# Varying an antibody Fv against a DUF6314 protein

The target is a DUF6314 domain-containing protein from Alphaproteobacteria. The site is a surface of beta strands and an adjoining loop, mixing charged, polar and small hydrophobic side chains. All structures and binding outcomes here are computed predictions, not laboratory measurements.

Target sequence: MRLAEFEGRWRIDREIDDHLTGQKGRFEGAALFAPVADGLLYSENGVLSLGGQEMRAERRYLWRESGQGAQLLFADGRPFHFVDLTIPQPEASHDCPPDWYEVAYDFTAWPNWHATWHVTGPRKDYTMVSAFSRAGPLPK

Starting Fv: VH: QVQLVQSGAEVKKPGASVKVSCKAFGYNFTIHYIHWVRQAPGQGLEWVGWIFPGFGVTRYAQKFQGRVTMTRDTSISTAYMELSRLRSDDTAVYYCARQASVSSTELDSWGQGTMVTVSS VL: DIQMTQSPSSVSASVGDRVTIACQASQYVSDNLNWYQQRPGKAPQLLIYKISNLQSGVPSRFSGSGSGTDFTLTINSLQPEDFATYYCQQSLNYPLTFGGGTKLEIK

The predicted pose of the binder on its target:
């Protein structure tokens, strides 16, 4: 795949299992990959339901074009992880002491795709699956 | 269609180990928990633990901690449960079951069961 | 651990009858209360999830209700294939726990 294929609007359905608290969560929303000088700016907005409460949640990352894939960066420019877009199911990790992040992507049912996370640390132990599908027209 | 197919019946002596397999069909194996649940003859259902195949992360019921190991091989969509230091009260049918999704905890597909008999 | 108590432990009924099975949790449970049917010699099958939602392919004569700690499975107009053992299950806290089962027999 190429990074440009991600451009546009996506529907997100995210499920969260917090193994420390026993709480289950669901995020429903939209994401946008918008062109910027060196890649795509990823932004998401939606409603998080957790422990019977709902709240708005937002998240932004830069997906920077990098060789055969994308280098994800946090909004403040710190490196996150690299996604090898030549692999149908790329994996990555991110060491954010004291926490450890693992991610697995699955592009085999494109344009439907998902990202699975497992996050561990002294105060974290959760599994998360984000499912992406194409949404309506691209924003102007 | 979703299907879980388990390995065949086992007869073991006390102190031995058993490894039961559970092959998954018809869905994305890596994003659904696989639970193991056992049923002693004439008894109800008892939860043993789960594995999340995407990362091999596990959780075990405390009574099995130290005796059970759950693993998987994603290349063949197969989960495994190994129970060691078997004793006669481990005699049961062992089921694998798929959890509907990460946030929906119902067990929506079950294997046919594997009878494990522990006798001297 | 959350204990799940089913009553009755067995019930005899005729085809066409209405049957009600109770399930009580030892402490508050969320909406993660599920029901399973197990026919003799077979694996359990999901019947109802999140208290009252019928699994795909489950006949409408089955229904679930309740809240908090008290839950009910109801079978309207009992059919021959409904003679089985029924289990409730909580999935709020580890370990996951099942009720002791209710065996539904032909009268």
């Amino acid at each position: 795949m190429r990074l440009a294929e991600f451009e546009g609007r996506w529907r997100i359905d995210r499920e969260i299992d917090d193994h420390l608290t026993g709480q289950k969560g669901r995020f429903e929303g939209a994401a946008l990959f918008a062109p910027v000088a060196d890649g795509l700016l990823y932004s998401e907005n939606g409603v998080l339901s957790l422990g019977g409460q709902e709240m708005r949640a937002e998240r932004r990352y830069l997906w920077r074009e990098s060789g055969q894939g994308a280098q994800l960066l946090f909004a403040d420019g710190r490196p996150f992880h690299f996604v090898d877009l030549t692999i149908p199911q790329p994996e990555a990790s991110h060491d954010c002491p004291p926490d450890w992040y693992e991610v697995a992507y699955d592009f085999t049912a494109w344009p439907n795709w998902h990202a699975t996370w497992h996050v561990t640390g002294p105060r974290k132990d959760y599994t998360m699956v984000s499912a992406f599908s194409r949404a309506g027209p691209l924003p102007k | 269609q979703v299907q879980l197919v388990q390995s065949g019946a086992e007869v073991k002596k006390p102190g031995a180990s058993v490894k039961v397999s559970c092959k998954a069909f018809g869905y994305n194996f890596t994003i659904h928990y696989i639970h193991w649940v056992r049923q002693a003859p004439g008894q109800g259902l008892e939860w043993v633990g789960w594995i999340f195949p995407g990362f091999g992360v596990t959780r075990y019921a405390q009574k099995f901690q130290g005796r059970v190991t759950m693993t998987r091989d994603t290349s063949i969509s197969t989960a495994y449960m190994e129970l060691s230091r078997l004793r006669s009260d481990d005699t049961a049918v062992y089921y694998c079951a798929r959890q509907a999704s990460v946030s929906s905890t119902e067990l929506d597909s079950w294997g046919q069961g594997t009878m494990v008999t522990v006798s001297s | 651990d959350i204990q799940m108590t089913q009553s009755p432990s067995s019930v005899s009924a005729s085809v066409g009858d209405r049957v009600t099975i109770a399930c009580q949790a030892s402490q508050y449970v969320s909406d993660n209360l599920n029901w399973y049917q197990q026919r003799p010699g077979k694996a359990p099958q999901l019947l109802i999830y999140k208290i009252s939602n019928l699994q795909s392919g489950v006949p409408s004569r089955f229904s679930g209700s309740g809240s908090g700690t008290d839950f009910t499975l109801t079978i309207n107009s009992l059919q021959p294939e409904d003679f089985a053992t029924y289990y409730c299950q909580q999935s709020l806290n580890y370990p996951l726990t099942f009720g002791g089962g209710t065996k539904l027999e032909i009268k």

HC and LC mark the antibody's heavy and light chains, each numbered sequentially, and residues without a prefix belong to the target. Each candidate is built on and compared with the baseline, the best design so far.

## 1. HC I31->M + HC V102->Y

This candidate is a far poorer predicted binder than the starting Fv. In the baseline, HC I31 in CDR-H1 rests against H114 and V129, while HC V102 in CDR-H3 sits among E15, I16, D17, T127 and V129. Tyrosine may be too large for that space, but the candidate cannot be placed reliably, and either substitution could be responsible.

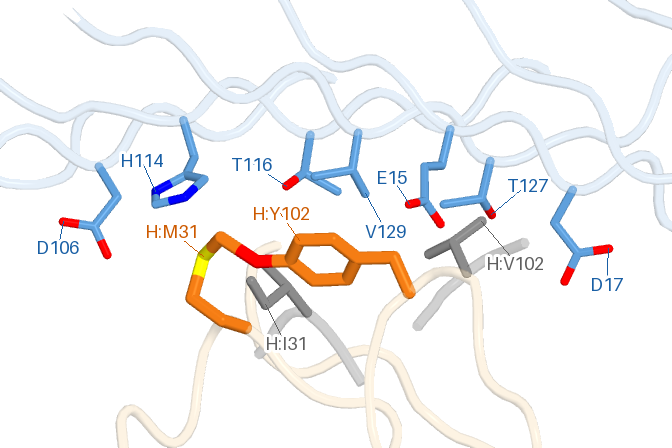
HC V102->Y + HC I31->M near E15, D17, H114 and V129, with old side chains gray, new ones orange and target residues blue. Each close-up shows one of several predicted models, with close polar atoms joined by dashes; the description keeps to bonds found in a majority of the models.

## 2. HC V102->F + HC S103->L

The modelled interaction gets much weaker. HC S103 in CDR-H3 hydrogen bonds to E15 through both backbone and side chain. Leucine lacks the hydroxyl, and phenylalanine may crowd the valine's niche, although no dependable structure confirms either effect.

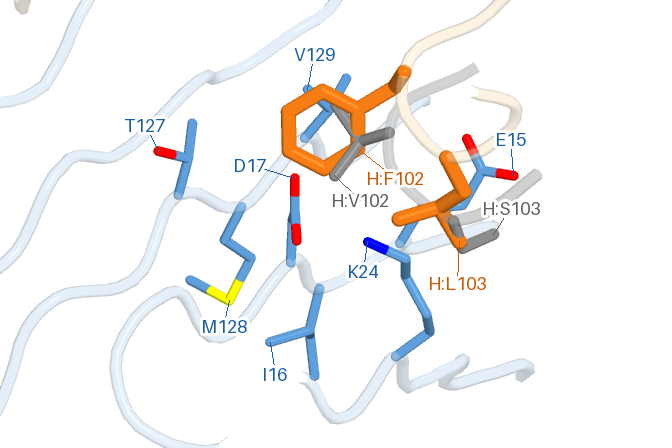
HC V102->F + HC S103->L beside E15, I16, D17, T127 and V129.

## 3. HC N28->D + HC S103->N

These substitutions give a much poorer predicted binder. HC N28 in CDR-H1 hydrogen bonds to D106, which could repel an aspartate. Asparagine at HC 103 may also disturb the bonds to E15. The candidate's position on the target is uncertain, so both explanations are tentative.

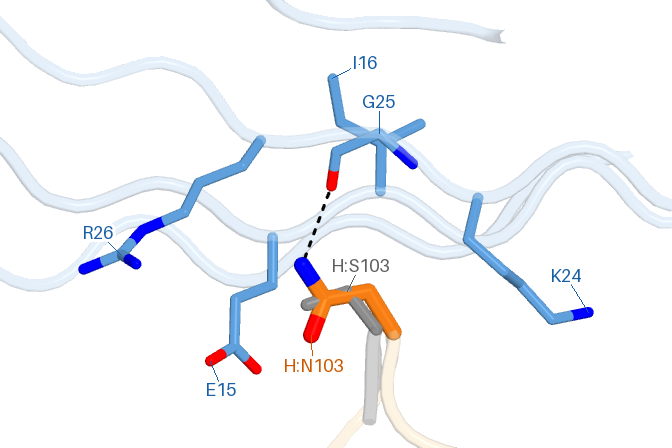
HC S103->N with E15, K24, G25 and R26.

## 4. HC T105->R

The modelled interaction gets stronger, and this candidate becomes the baseline. The CDR-H3 threonine only grazes K24, whereas arginine lies against it and forms a salt bridge with D17. LC N32 also gains a hydrogen bond to K24. These gains apparently outweigh the cost of bringing arginine's positive charge near the lysine.

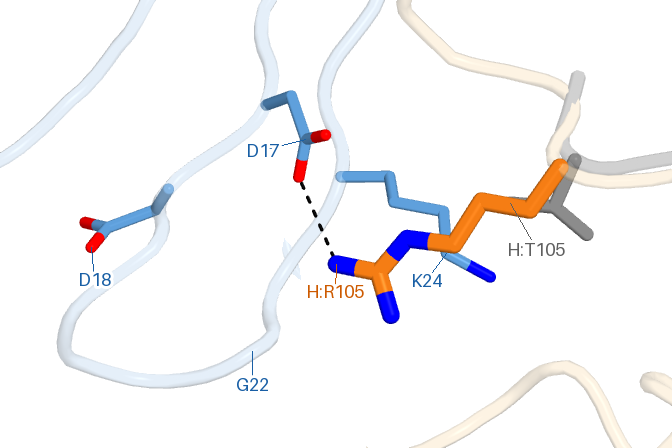
HC T105->R among D17, D18, G22 and K24.

## 5. HC S103->L + HC R105->S

The result is a far poorer predicted binder. Serine cannot keep the salt bridge to D17, and leucine offers E15 no side-chain hydrogen bond. No reliable complex emerges, but removing partners for both acidic residues plausibly loosens CDR-H3.

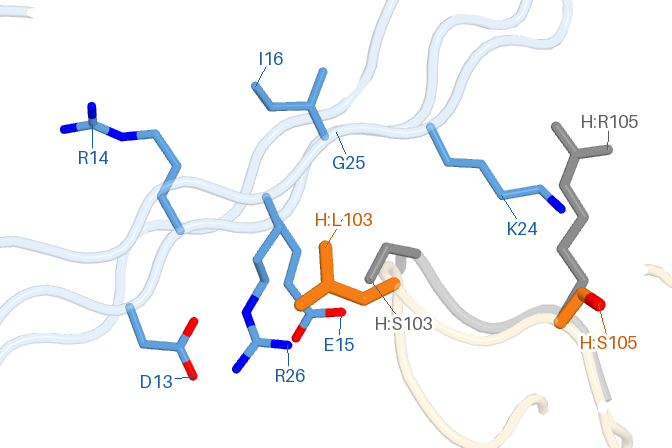
HC S103->L + HC R105->S laid onto the baseline's pose, near E15, K24 and R26.

## 6. HC V102->P + LC S91->A

With this pair, the modelled interaction gets much weaker. LC S91 in CDR-L3 merely brushes K24, so suspicion falls on the loss of the well-packed HC V102. Proline restricts the backbone and could distort CDR-H3, though the binding geometry is too uncertain to tell.

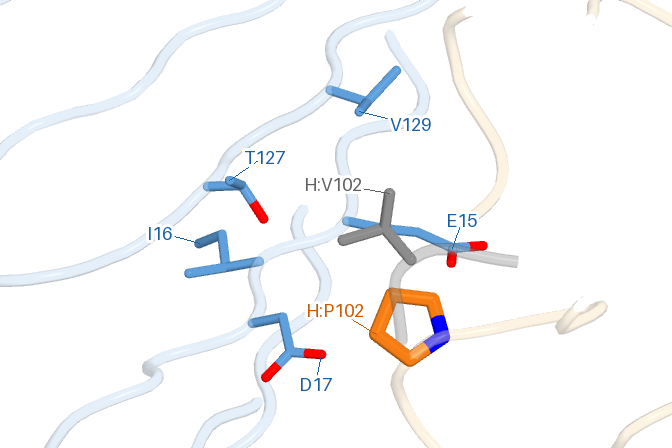
HC V102->P against E15, I16, D17, T127 and V129.

## 7. HC R105->K + LC S91->D

This candidate is a poorer predicted binder. HC K105 keeps the salt bridge to D17 but no longer lies against K24. LC D91 finds no lasting partner, and LC N32 loses its bond to K24. Positive charge alone may therefore not reproduce what arginine provides, although the light-chain substitution could also contribute.

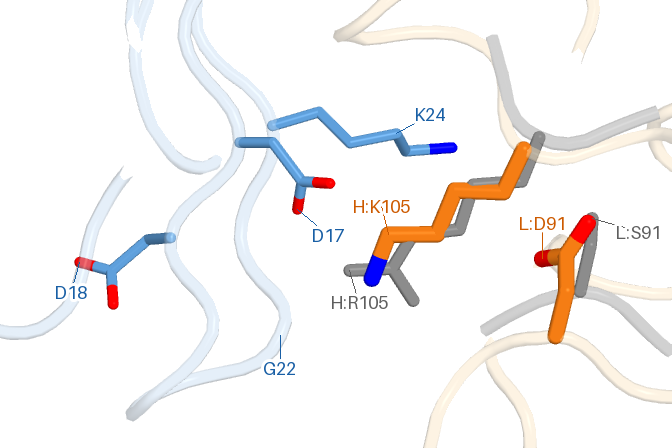
HC R105->K + LC S91->D near D17, D18, G22 and K24.

## 8. HC V57->H + LC L96->W

The pair makes a better predicted binder, and both substitutions enter the baseline. In CDR-H2, histidine preserves valine's contact with H118, and its polar ring adds a hydrogen bond to T127. Neither residue at LC 96 in CDR-L3 touches the target consistently, so any effect there is presumably indirect.

Elsewhere, HC Y33 gains contact with T127, HC R105 bonds to the Q23 backbone, and LC D31 forms a salt bridge with K24. Neither substitution can be credited alone.

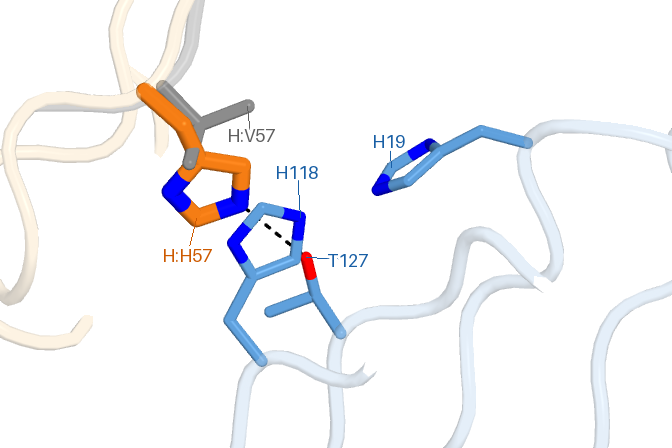
HC V57->H with H19, H118 and T127.

## 9. HC I31->R + HC V102->I

Here the modelled interaction gets far weaker. HC R31 pairs with E91 in place of the old contacts with H114 and V129. HC I102 lies against target residues E102, V103 and A104, away from the valine's niche. The Fv has shifted on the target, and the contacts do not reveal whether the new charge or the extra bulk moves it.

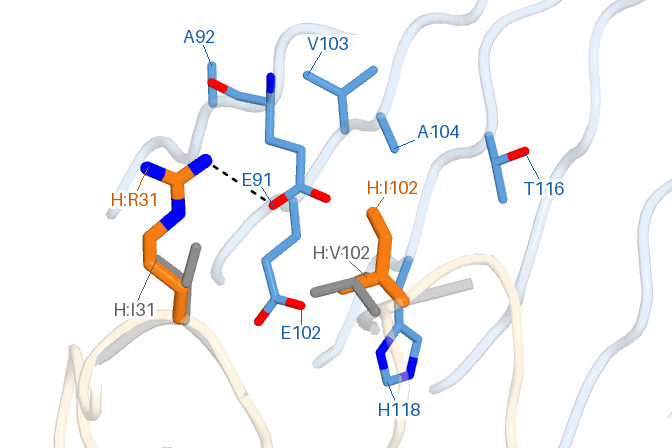
HC V102->I + HC I31->R near target residues E91, E102, V103 and A104, with the old binder laid onto the new pose.

## 10. HC N28->R + HC S103->M

A much poorer predicted binder results. The hydrogen bonds from HC N28 to D106 and H114 give way to a glancing contact between arginine and Q89. HC M103 still touches E15 but makes neither of serine's hydrogen bonds, and HC Y33 stops packing against D17. Losing polar anchors in two loops probably explains the decline.

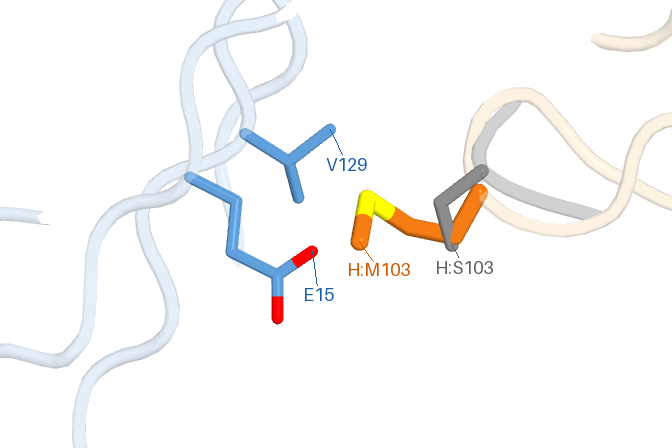
HC S103->M beside E15 and V129, with the old binder laid onto the new pose.

## 11. HC G54->L + HC S103->Y

The modelled interaction gets stronger, and both substitutions are carried forward. In CDR-H2, leucine reaches A104 and T116, where glycine makes no persistent contact. HC Y103 gives up serine's side-chain bond to E15 but keeps the backbone bond, and its ring extends the packing to K24, G25 and R26.

HC R59 also bonds to the H19 backbone, while HC N28 loses its bond to H114 and HC Y33 releases T127. Broader packing seems to repay these losses, though the share of each substitution is unknown.

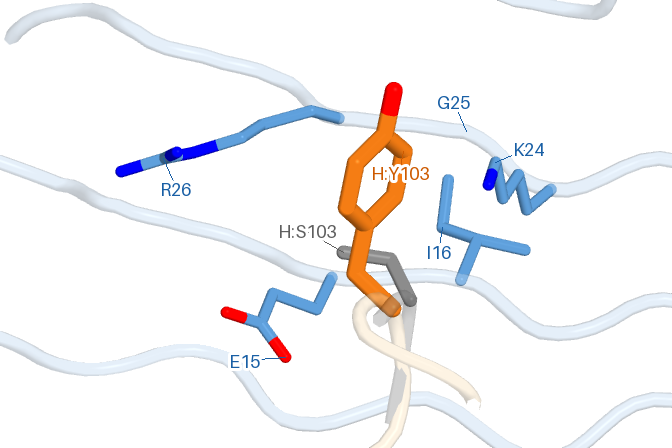
HC S103->Y alongside E15, K24, G25 and R26.

## 12. HC V102->F + HC Y103->F

This candidate is a far poorer predicted binder. In the baseline, both residues make backbone hydrogen bonds to E15. HC 103 loses only a hydroxyl, whereas HC 102 again receives a ring, as in candidates 1 and 2. Crowding there is the likelier cause, but there is no trustworthy pose to check.

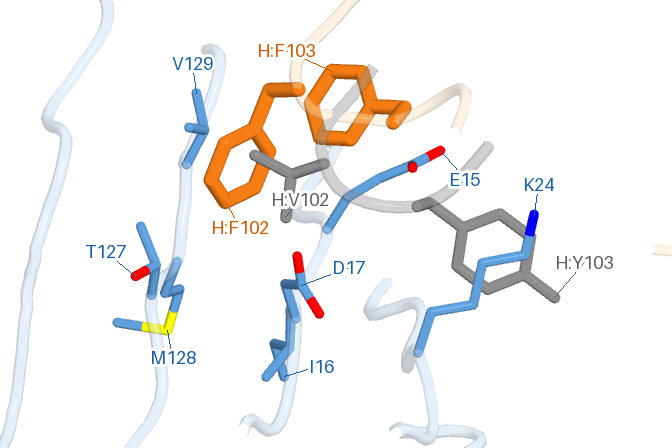
HC V102->F + HC Y103->F near E15, D17, K24, T127 and V129.

## 13. LC N32->Y + LC Y94->S

The modelled interaction becomes much weaker. LC N32 in CDR-L1 hydrogen bonds to K24, and LC Y94 in CDR-L3 both bonds to and leans on H19. Tyrosine may be too bulky for the first role and serene contact with H19 may be beyond a short serine, although the candidate's placement is unresolved.

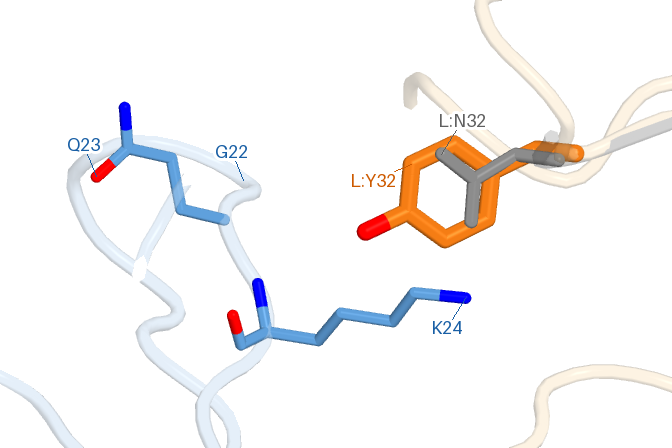
LC N32->Y beside G22, Q23 and K24.

## 14. HC Y103->L + LC Y94->Q

Replacing both tyrosines gives a much poorer predicted binder. HC L103 still touches E15, K24 and R26 but loses G25 and the backbone bond to E15. HC S101 and HC V102 also lose their bonds to E15, and LC Q94 has no steady hold on H19. A regained bond from HC Y33 to T127 apparently cannot compensate.

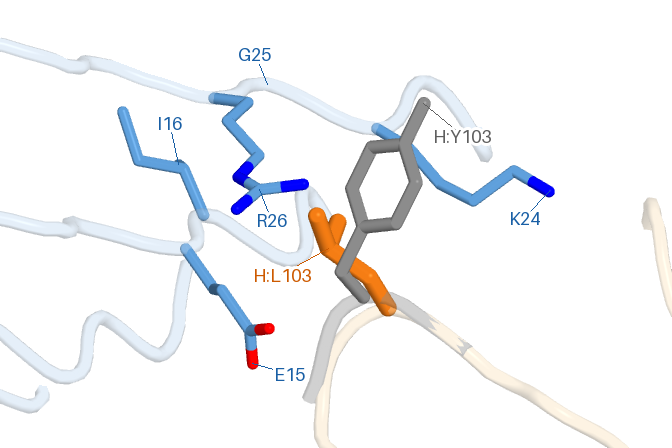
HC Y103->L with E15, K24, G25 and R26.

## The final design and what the target favors

Candidate 11 is the best overall and a far better predicted binder than the start. It carries HC G54->L + HC V57->H + HC S103->Y + HC T105->R + LC L96->W.

Final Fv: VH: QVQLVQSGAEVKKPGASVKVSCKAFGYNFTIHYIHWVRQAPGQGLEWVGWIFPLFGHTRYAQKFQGRVTMTRDTSISTAYMELSRLRSDDTAVYYCARQASVYSRELDSWGQGTMVTVSS VL: DIQMTQSPSSVSASVGDRVTIACQASQYVSDNLNWYQQRPGKAPQLLIYKISNLQSGVPSRFSGSGSGTDFTLTINSLQPEDFATYYCQQSLNYPWTFGGGTKLEIK

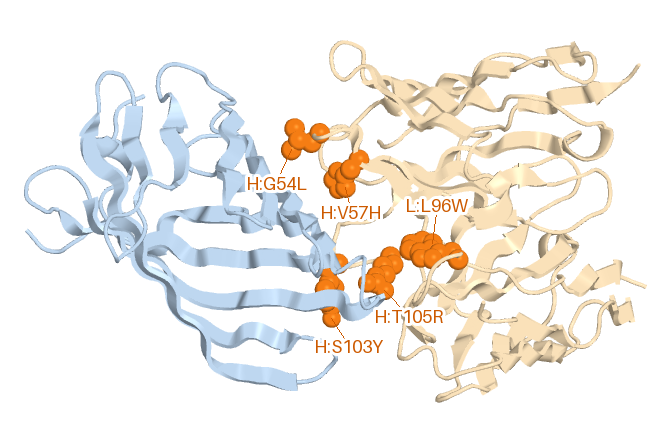
The whole final complex, with the target pale blue, the binder pale orange and side chains that differ from the start as orange spheres.

The predictions favor a CDR-H3 that hydrogen bonds to E15 through HC 101 to 103, with a compact valine at HC 102 and a tyrosine at HC 103 spanning K24 to R26. They also favor arginine at HC 105 to pair with D17, the only substitution tested alone.

Around this core, the favored design covers the strand surface near T116 with hydrophobic HC F52, HC L54 and HC F55, and offers T127 a polar partner in HC H57. Aromatic HC Y33, HC W50 and LC Y94 surround H19, while acidic LC D31 and polar LC N32 engage K24.

Although the evidence comes from paired substitutions, the predictions argue against larger residues or proline at HC 102, leucine, methionine or asparagine at HC 103, charged replacements at HC 28 or HC 31, and loss of the ring at LC 94.